The target was the small sulfur carrier subunit of molybdopterin synthase, whose C-terminal glycine pair carries the sulfur used in building the molybdenum cofactor. The binder was a nanobody, a single antibody domain that meets its target mainly through three loops, CDR1 to CDR3. Both chains are numbered sequentially from their first residue.

Target: MIKVLFFAQTRELVGVDSVDVEANFDTVESLRAHLAEQEGKWSLALEAGKLLAAVNQSIVPLETTLQDGDEVAFFPPVTGG
Starting nanobody: QVQLQESGGGLVQAGGSLRLSCAASGRGIRIEWMGWFRQAPGKEREFVAAVIVEDGRTYNADSVKGRFTISRDNAKNTVSLQMNSLKPEDTAVYYCAAEVRDPSTGEYYFYWGQGTQVTVSS

The predicted pose of the binder on its target:
């Protein structure tokens, strides 16, 4: 299982603090894309271009490989205004 | 509106330490997280570290893990970055950043400080 955490604006948009998913994703990007397919504001919250992602409290590129037991966190895009 | 004021930058020899501070000011604003980014000449601004206000969790870039420690002073809306074992590669302008929620509107805003120069000489 992989635990996925959401913070700030991202948490507000998806409506949950966290989800648990099966470890069936090769990379953070594949996980992001899967979660973004959900209805509601998930695709908006997890838009790829400006999102920060962490694996086990280290901020990493979206191409980073995932393993079972990893903790992933998504932060809102870093933009002005 | 939130204002971010950095301090503590300067010149230091490789292997040395610096402590950066950032004070956030503003009324009626809920800070969700605070952190540090840096930008070296000719490079894009990159993430360094962040702390989540609600639960105190911290996040670090891999390149600084184990050398830099972010901390927050709950009483003062101040975040600090303790930078140890500094390398010439750490030379950059360091920017404080914060994401805040306006409780009256529910809107989220992202703020940058003006930056403080850190130079690490060999």
């Amino acid at each position: 299982m992989i635990k996925v955490l959401f913070f700030a604006q991202t948490r507000e948009l998806v409506g949950v603090d966290s989800v648990d998913v099966e470890a069936n994703f090769d990379t953070v990007e594949s996980l992001r894309a899967h979660l973004a397919e959900q209805e509601g504001k998930w695709s908006l919250a997890l838009e790829a271009g400006k999102l920060l992602a962490a694996v086990n409290q280290s901020i990493v590129p979206l191409e980073t490989t995932l393993q079972d037991g990893d903790e992933v966190a998504f932060f809102p895009p870093v933009t002005g205004g | 509106q939130v204002q971010l004021q950095e301090s503590g930058g300067g010149l230091v020899q490789a292997g040395g330490s610096l402590r950066l501070s950032c004070a956030a000011s503003g009324r009626g604003i809920r800070i969700e997280w605070m952190g540090w980014f840096r930008q070296a000449p000719g490079k894009e601004r990159e993430f360094v570290a962040a702390v989540i206000v609600e639960d105190g969790r911290t996040y670090n870039a891999d390149s600084v893990k184990g050398r830099f420690t972010i901390s927050r002073d709950n009483a003062k809306n101040t975040v600090s970055l303790q930078m140890n074992s500094l390398k010439p590669e750490d030379t950059a302008v360091y920017y404080c950043a914060a994401e805040v929620r306006d409780p009256s509107t529910g809107e989220y805003y992202f703020y940058w400080g003006q930056g403080t120069q850190v130079t690490v000489s060999s």

Nothing here was measured in a laboratory: the structures were computed, and each effect was called from a structure prediction model's own score for the interface.

In the starting model, the nanobody covered three kinds of surface. CDR2 lay over a nonpolar patch on the target's strands, where binder Y59 touched target F7, A54, Q57, A73 and F75, and binder I52 touched F7 and F75. Charged and polar target residues sat beside it: binder E32 and E54 paired with target R11, binder R57 paired with target E71, and binder Y108 lay against target A8, Q9 and E12. The third surface was the target's C-terminal tail, from P76 onward, met by binder E99 and F110. Binder W33, in CDR1, rested on target F75. Each design below changed the template, meaning the best design so far.

### Design 1: R57Y

This design made one replacement in CDR2, R57Y. The target bound by the R57Y variant was predicted to associate far less readily than with the template, which stayed unchanged. Binder R57 had formed a salt bridge with target E71. Tyrosine carries no positive charge to keep that pairing, which may explain part of the loss. The variant's own contacts could not be read, because the model did not place it confidently.

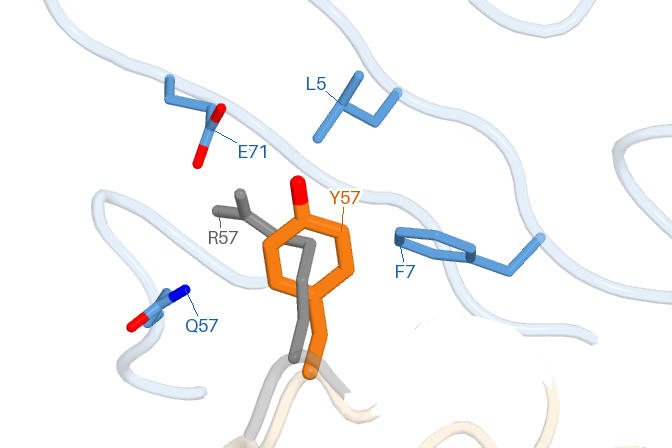
Close-up of R57Y, with the old side chain in gray, the new one in orange and target residues L5, F7, Q57 and E71 in blue. Only one of the repeated predictions is pictured each time, with dashes for its possible hydrogen bonds; the description keeps to bonds found in a majority of the models.

### Design 2: E99K

This design made one replacement in CDR3, E99K. Its predicted binding outlook was strongly negative, so the template was kept. Binder E99 had rested against target P76, at the start of the tail. The replacement reversed the charge there, but no reliable pose came with it, so the contacts do not show what went wrong.

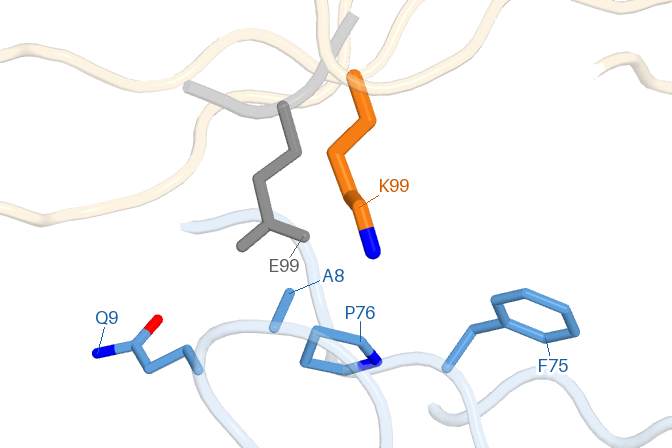
Close-up of E99K beside target residues A8, Q9, F75 and P76.

### Design 3: Y108L

This design made one replacement in CDR3, Y108L. For the binder carrying it, association with the target was predicted to be disfavored relative to the template, which again stood. Binder Y108 had spread over target A8, Q9 and E12. Leucine is smaller and has no aromatic ring, so it probably covered this mixed surface less well, though the uncertain pose left that unconfirmed.

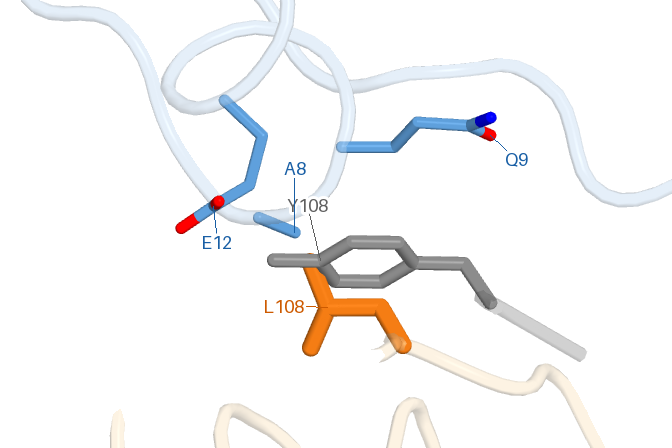
Close-up of Y108L beside target residues A8, Q9 and E12.

### Design 4: W33Y + I52M + F110D

This design made three replacements, one in each CDR: W33Y, I52M and F110D. The target bound by this variant was predicted to associate far more readily than with the template, and all three were carried forward. Binder Y33 still touched target F75, and it added A8, V78 and side-chain hydrogen bonds to the backbone of P76 and V78. Binder M52 kept I52's contacts with F7 and F75. Binder D110 kept V78 and gained hydrogen bonds to T79, both to its side chain and to its backbone. Binder R57, itself unchanged, now also touched target L5 and F7. The new polar groups probably suited the tail's exposed backbone, but the three replacements came together and none can be credited alone.

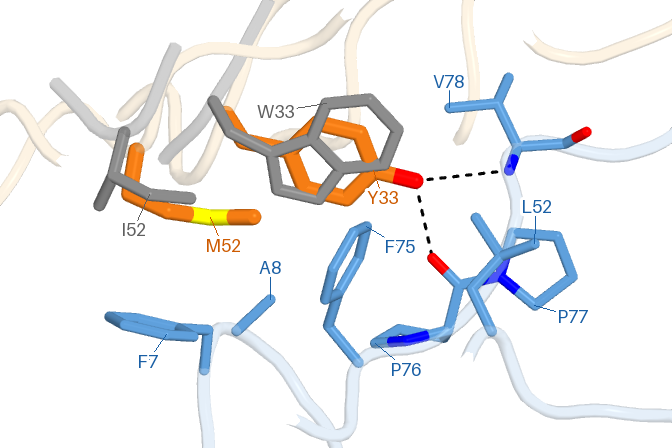
Close-up of W33Y and I52M beside target residues F7, A8, L52, F75, P76, P77 and V78.

### Design 5: Y33P + Y59F + Y108N

This design replaced three tyrosines: Y33P in CDR1, Y59F in CDR2 and Y108N in CDR3. Its predicted binding outlook was strongly negative, and the template stayed as it was. Binder Y33 had bonded to the tail's backbone, Y59 had covered the nonpolar patch, and Y108 had lain on target A8, Q9 and E12. Proline cannot supply tyrosine's ring or hydroxyl, a plausible contribution to the loss. With three changes and no confident pose, the blame cannot be divided.

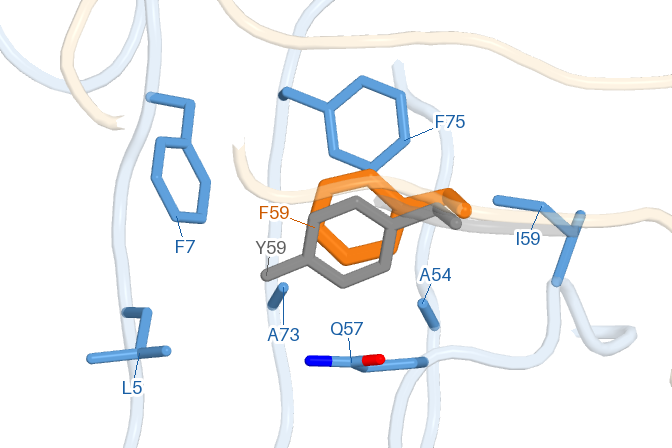
Close-up of Y59F beside target residues L5, F7, A54, Q57, I59, A73 and F75.

### Design 6: Y108D

This design made one replacement in CDR3, Y108D. For the binder carrying it, association with the target was predicted to be disfavored relative to the template, so it was not kept. Binder Y108 had touched target A8, Q9 and E12, whereas D108 touched only Q9. Nearby, binder R101 lost its salt bridge with target E12, and binder E99 lost its hydrogen bond to the backbone of Q9. A small, negatively charged side chain was probably a poor match for a surface that includes the acidic E12.

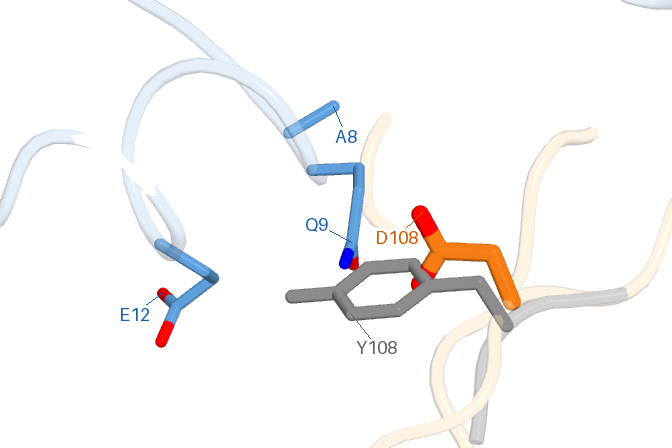
Close-up of Y108D beside target residues A8, Q9 and E12.

### Design 7: Y59I

This design made one replacement in CDR2, Y59I. The target bound by the Y59I variant was predicted to associate less readily than with the template, which remained in place. Binder I59 still met target A54, Q57, I59 and F75, but it no longer reached F7 or A73. Binder F47 also lost its contact with target L52. Isoleucine is nonpolar but smaller than tyrosine, so it probably covered too little of the patch.

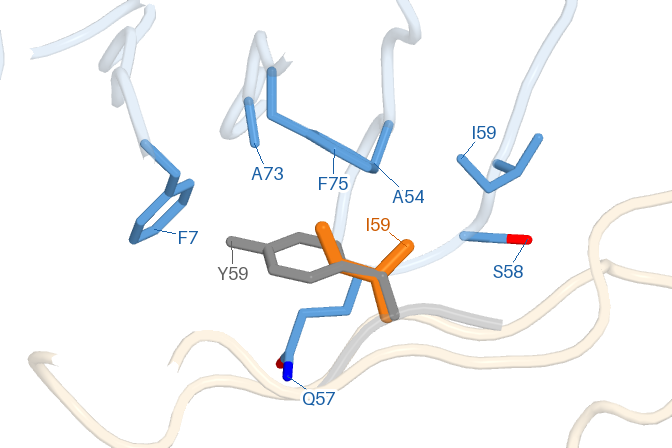
Close-up of Y59I beside target residues F7, A54, Q57, S58, I59, A73 and F75.

### Design 8: Y33G + T58S + E99D

This design made three replacements: Y33G in CDR1, T58S in CDR2 and E99D in CDR3. Its predicted binding outlook was strongly negative, and none was carried forward. Glycine has no side chain to replace Y33's contacts with the tail, which probably hurt. Binder T58 had bonded to target Q57 through its own backbone, and E99 had bonded to the backbone of Q9. Without a dependable pose, the separate effects stayed hidden.

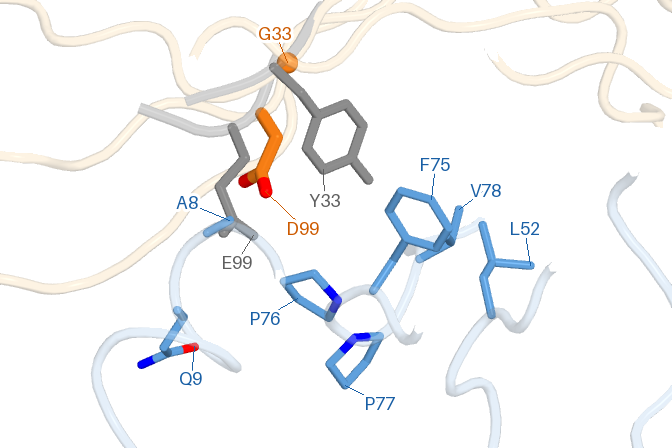
Close-up of Y33G and E99D beside target residues A8, Q9, L52, F75, P76, P77 and V78.

### Design 9: G28T

This design made one replacement in CDR1, G28T. For the binder carrying it, association with the target was predicted to be on par with the template, which was retained. Neither G28 nor T28 made a steady contact with the target. That fits the flat result: the position appeared to lie outside the working interface.

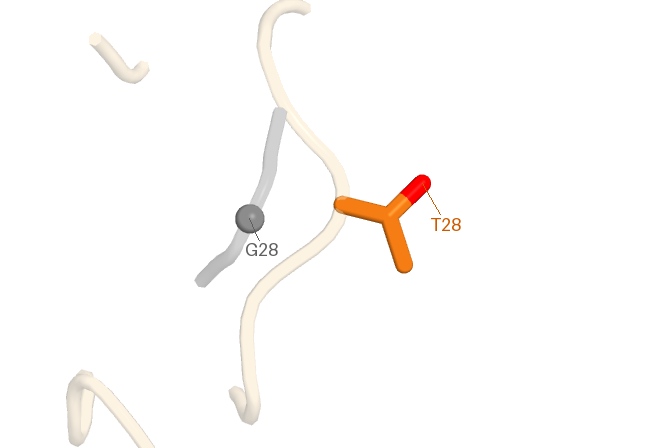
Close-up of G28T, with no target residue close enough to be drawn.

### Design 10: R57F

This design made one replacement in CDR2, R57F. The target bound by the R57F variant was predicted to associate more readily than with the template, so F57 was carried forward. The replacement gave up the salt bridge with target E71 and the contact with L5, but kept F7. Binder D55 gained a salt bridge with target R11. A nonpolar ring probably suited F7, although the earlier failure of tyrosine here, in a different template, shows that an aromatic ring alone did not guarantee a gain.

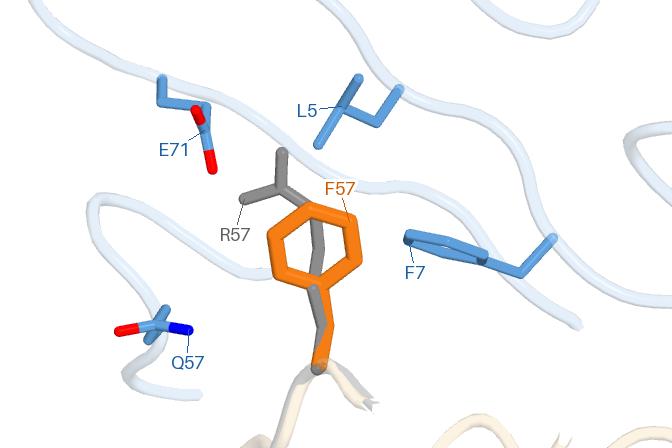
Close-up of R57F beside target residues L5, F7, Q57 and E71.

### Design 11: D110E

This design made one replacement in CDR3, D110E. Its predicted binding outlook was negative, and D110 was kept. Binder E110 held every listed contact of D110, including the hydrogen bonds to target T79, and also rested against T79. The contacts therefore do not explain the loss. Glutamate has the same charge but is longer, so the site may have favored the shorter acid.

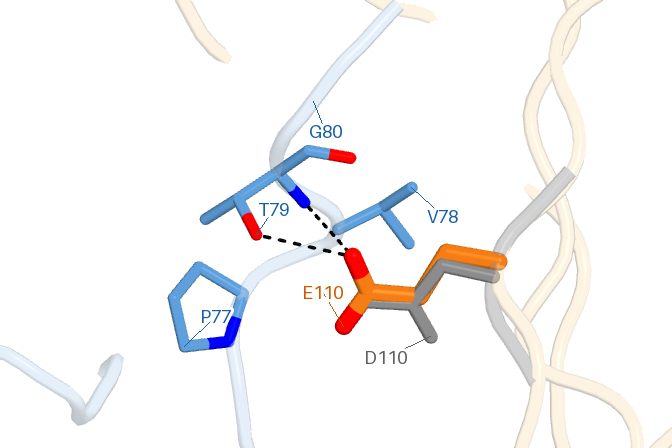
Close-up of D110E beside target residues P77, V78, T79 and G80.

### Design 12: E99K

This design made one replacement in CDR3, E99K, now in the current template. For the binder carrying it, association with the target was predicted to be favored over the template, and K99 was carried forward. Binder E99 had bonded to the backbone of target Q9. Binder K99 instead touched Q9, P76 and V78 and bonded to the backbone of P77. These new tail contacts probably outweighed the loss of touches on A8 by binder E32 and Y33, and on E12 by Y108. The same replacement had failed in the starting design, so its value seemed to depend on its surroundings.

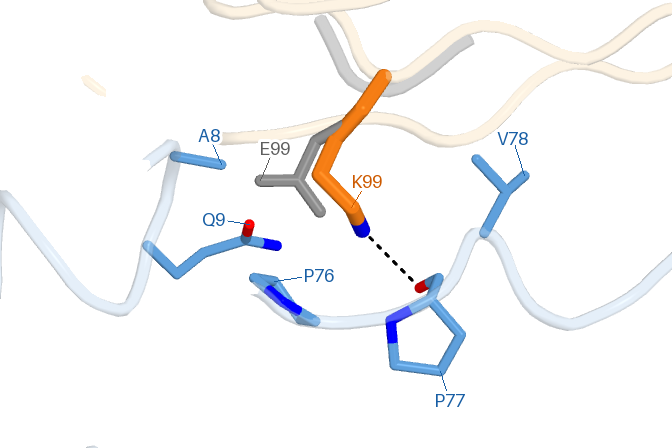
Close-up of E99K beside target residues A8, Q9, P76, P77 and V78.

### Design 13: Y33K

This design made one replacement in CDR1, Y33K. The target bound by the Y33K variant was predicted to associate far less readily than with the template, which kept Y33. That tyrosine had touched target F75 and V78 and bonded to the backbone of P76 and V78. Lysine has no aromatic ring to set against these nonpolar residues, a likely part of the problem, but its pose was not reliable.

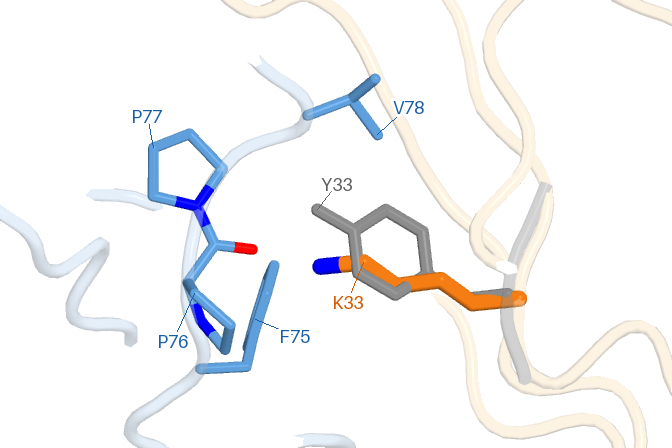
Close-up of Y33K, laid onto the earlier design's pose, beside target residues F75, P76, P77 and V78.

### Design 14: F57L + T58D + Y59E

This design made three neighboring replacements in CDR2: F57L, T58D and Y59E. Its predicted binding outlook was strongly negative, and the template stood. Binder F57 and Y59 had both touched target F7, with Y59 also covering A54, Q57, A73 and F75. A charged glutamate probably fitted that largely nonpolar patch poorly. The shared change and the uncertain pose prevent any finer verdict.

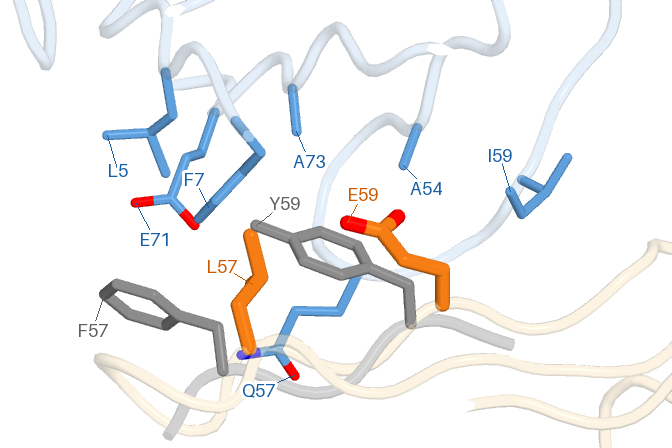
Close-up of Y59E and F57L beside target residues L5, F7, A54, Q57, I59, E71 and A73.

### Design 15: Y33W

This design made one replacement in CDR1, Y33W. For the binder carrying it, association with the target was predicted to be strongly disfavored relative to the template, so Y33 remained. Binder W33 touched target F75, P77 and V78 and bonded to the backbone of P76, but lost the bond to V78's backbone. Binder K99 also lost its contact with Q9. Tryptophan is larger and lacks tyrosine's hydroxyl, so ring contact alone was probably not enough.

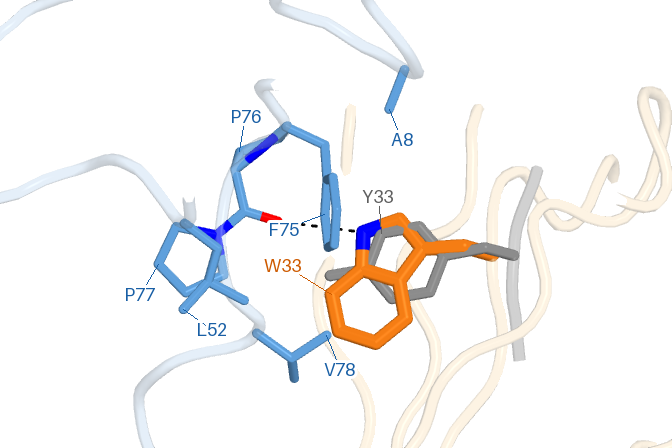
Close-up of Y33W beside target residues A8, L52, F75, P76, P77 and V78.

### Design 16: V100A

This design made one replacement in CDR3, V100A. The target bound by the V100A variant was predicted to associate about as readily as with the template, which was left unchanged. Neither side chain made a steady contact with the target. Nearby, binder E32 gained a touch on A8 while K99 lost one on Q9, with little net effect.

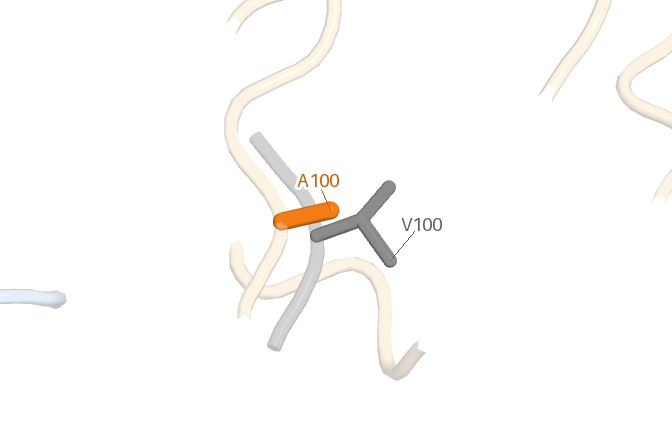
Close-up of V100A, with no target residue close enough to be drawn.

### Design 17: D55V + Y59M + R101H

This design made three replacements: D55V and Y59M in CDR2, and R101H in CDR3. Its predicted binding outlook was strongly negative, and none was kept. Two salt bridges disappeared, binder D55 with target R11 and binder R101 with target E12. Binder M59 gained target I59 but lost F7 and A73. Removing the charged partners probably hurt, though the three effects cannot be separated.

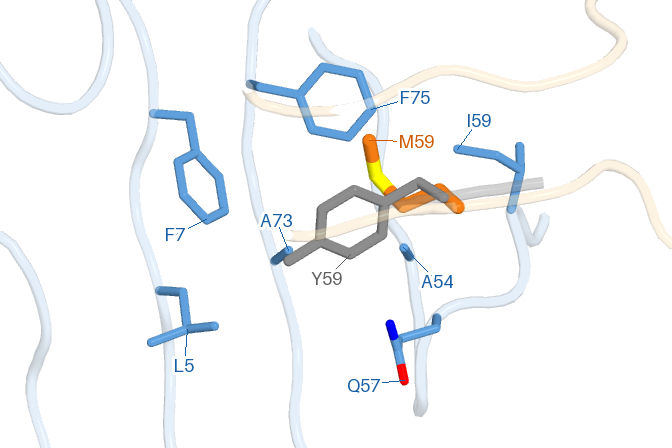
Close-up of Y59M beside target residues L5, F7, A54, Q57, I59, A73 and F75.

### The best design

The best design was the template after Design 12. It carried W33Y, I52M, R57F, E99K and F110D, and was predicted to bind far better than the starting nanobody.

Final nanobody: QVQLQESGGGLVQAGGSLRLSCAASGRGIRIEYMGWFRQAPGKEREFVAAVMVEDGFTYNADSVKGRFTISRDNAKNTVSLQMNSLKPEDTAVYYCAAKVRDPSTGEYYDYWGQGTQVTVSS

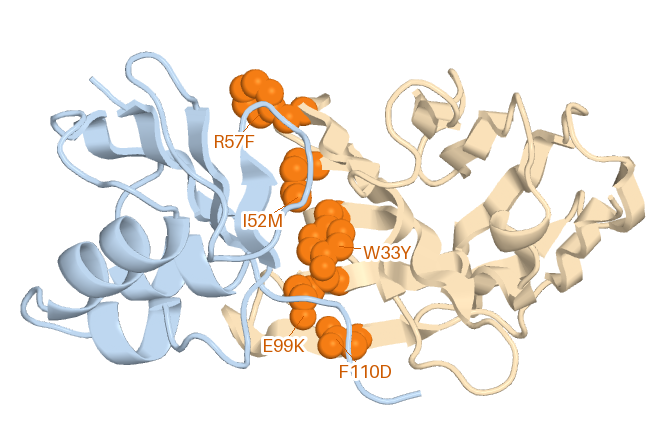
The whole final complex, with the target in pale blue, the binder in pale orange and the side chains that differ from the start as orange spheres.

### What this target wants from a binder

The predictions favored a binder that covers the nonpolar strand patch, pairs with the charges beside it and bonds to the backbone of the tail.

On the patch, binder position 59 wanted a large aromatic side chain. Tyrosine served best, isoleucine alone was worse, and the other substitutes failed only in company. Position 57 favored phenylalanine in the improved template, while M52 was never tested alone.

Along the tail, position 33 wanted tyrosine, with both its ring and its hydroxyl; lysine and tryptophan each cost a great deal. Position 110 favored aspartate over the longer glutamate. Position 99 favored lysine, but only once other changes were in place.

Beside the patch, position 108 wanted tyrosine, since leucine and aspartate were each worse. D55 and R101 are worth keeping for their modelled salt bridges with target R11 and E12, although they were only replaced together. Positions 28 and 100 tolerated the one change tried at each.

The predictions warn against shrinking the aromatic contacts, placing an acid at position 108 near target E12, and assuming that a replacement will behave the same way in every template.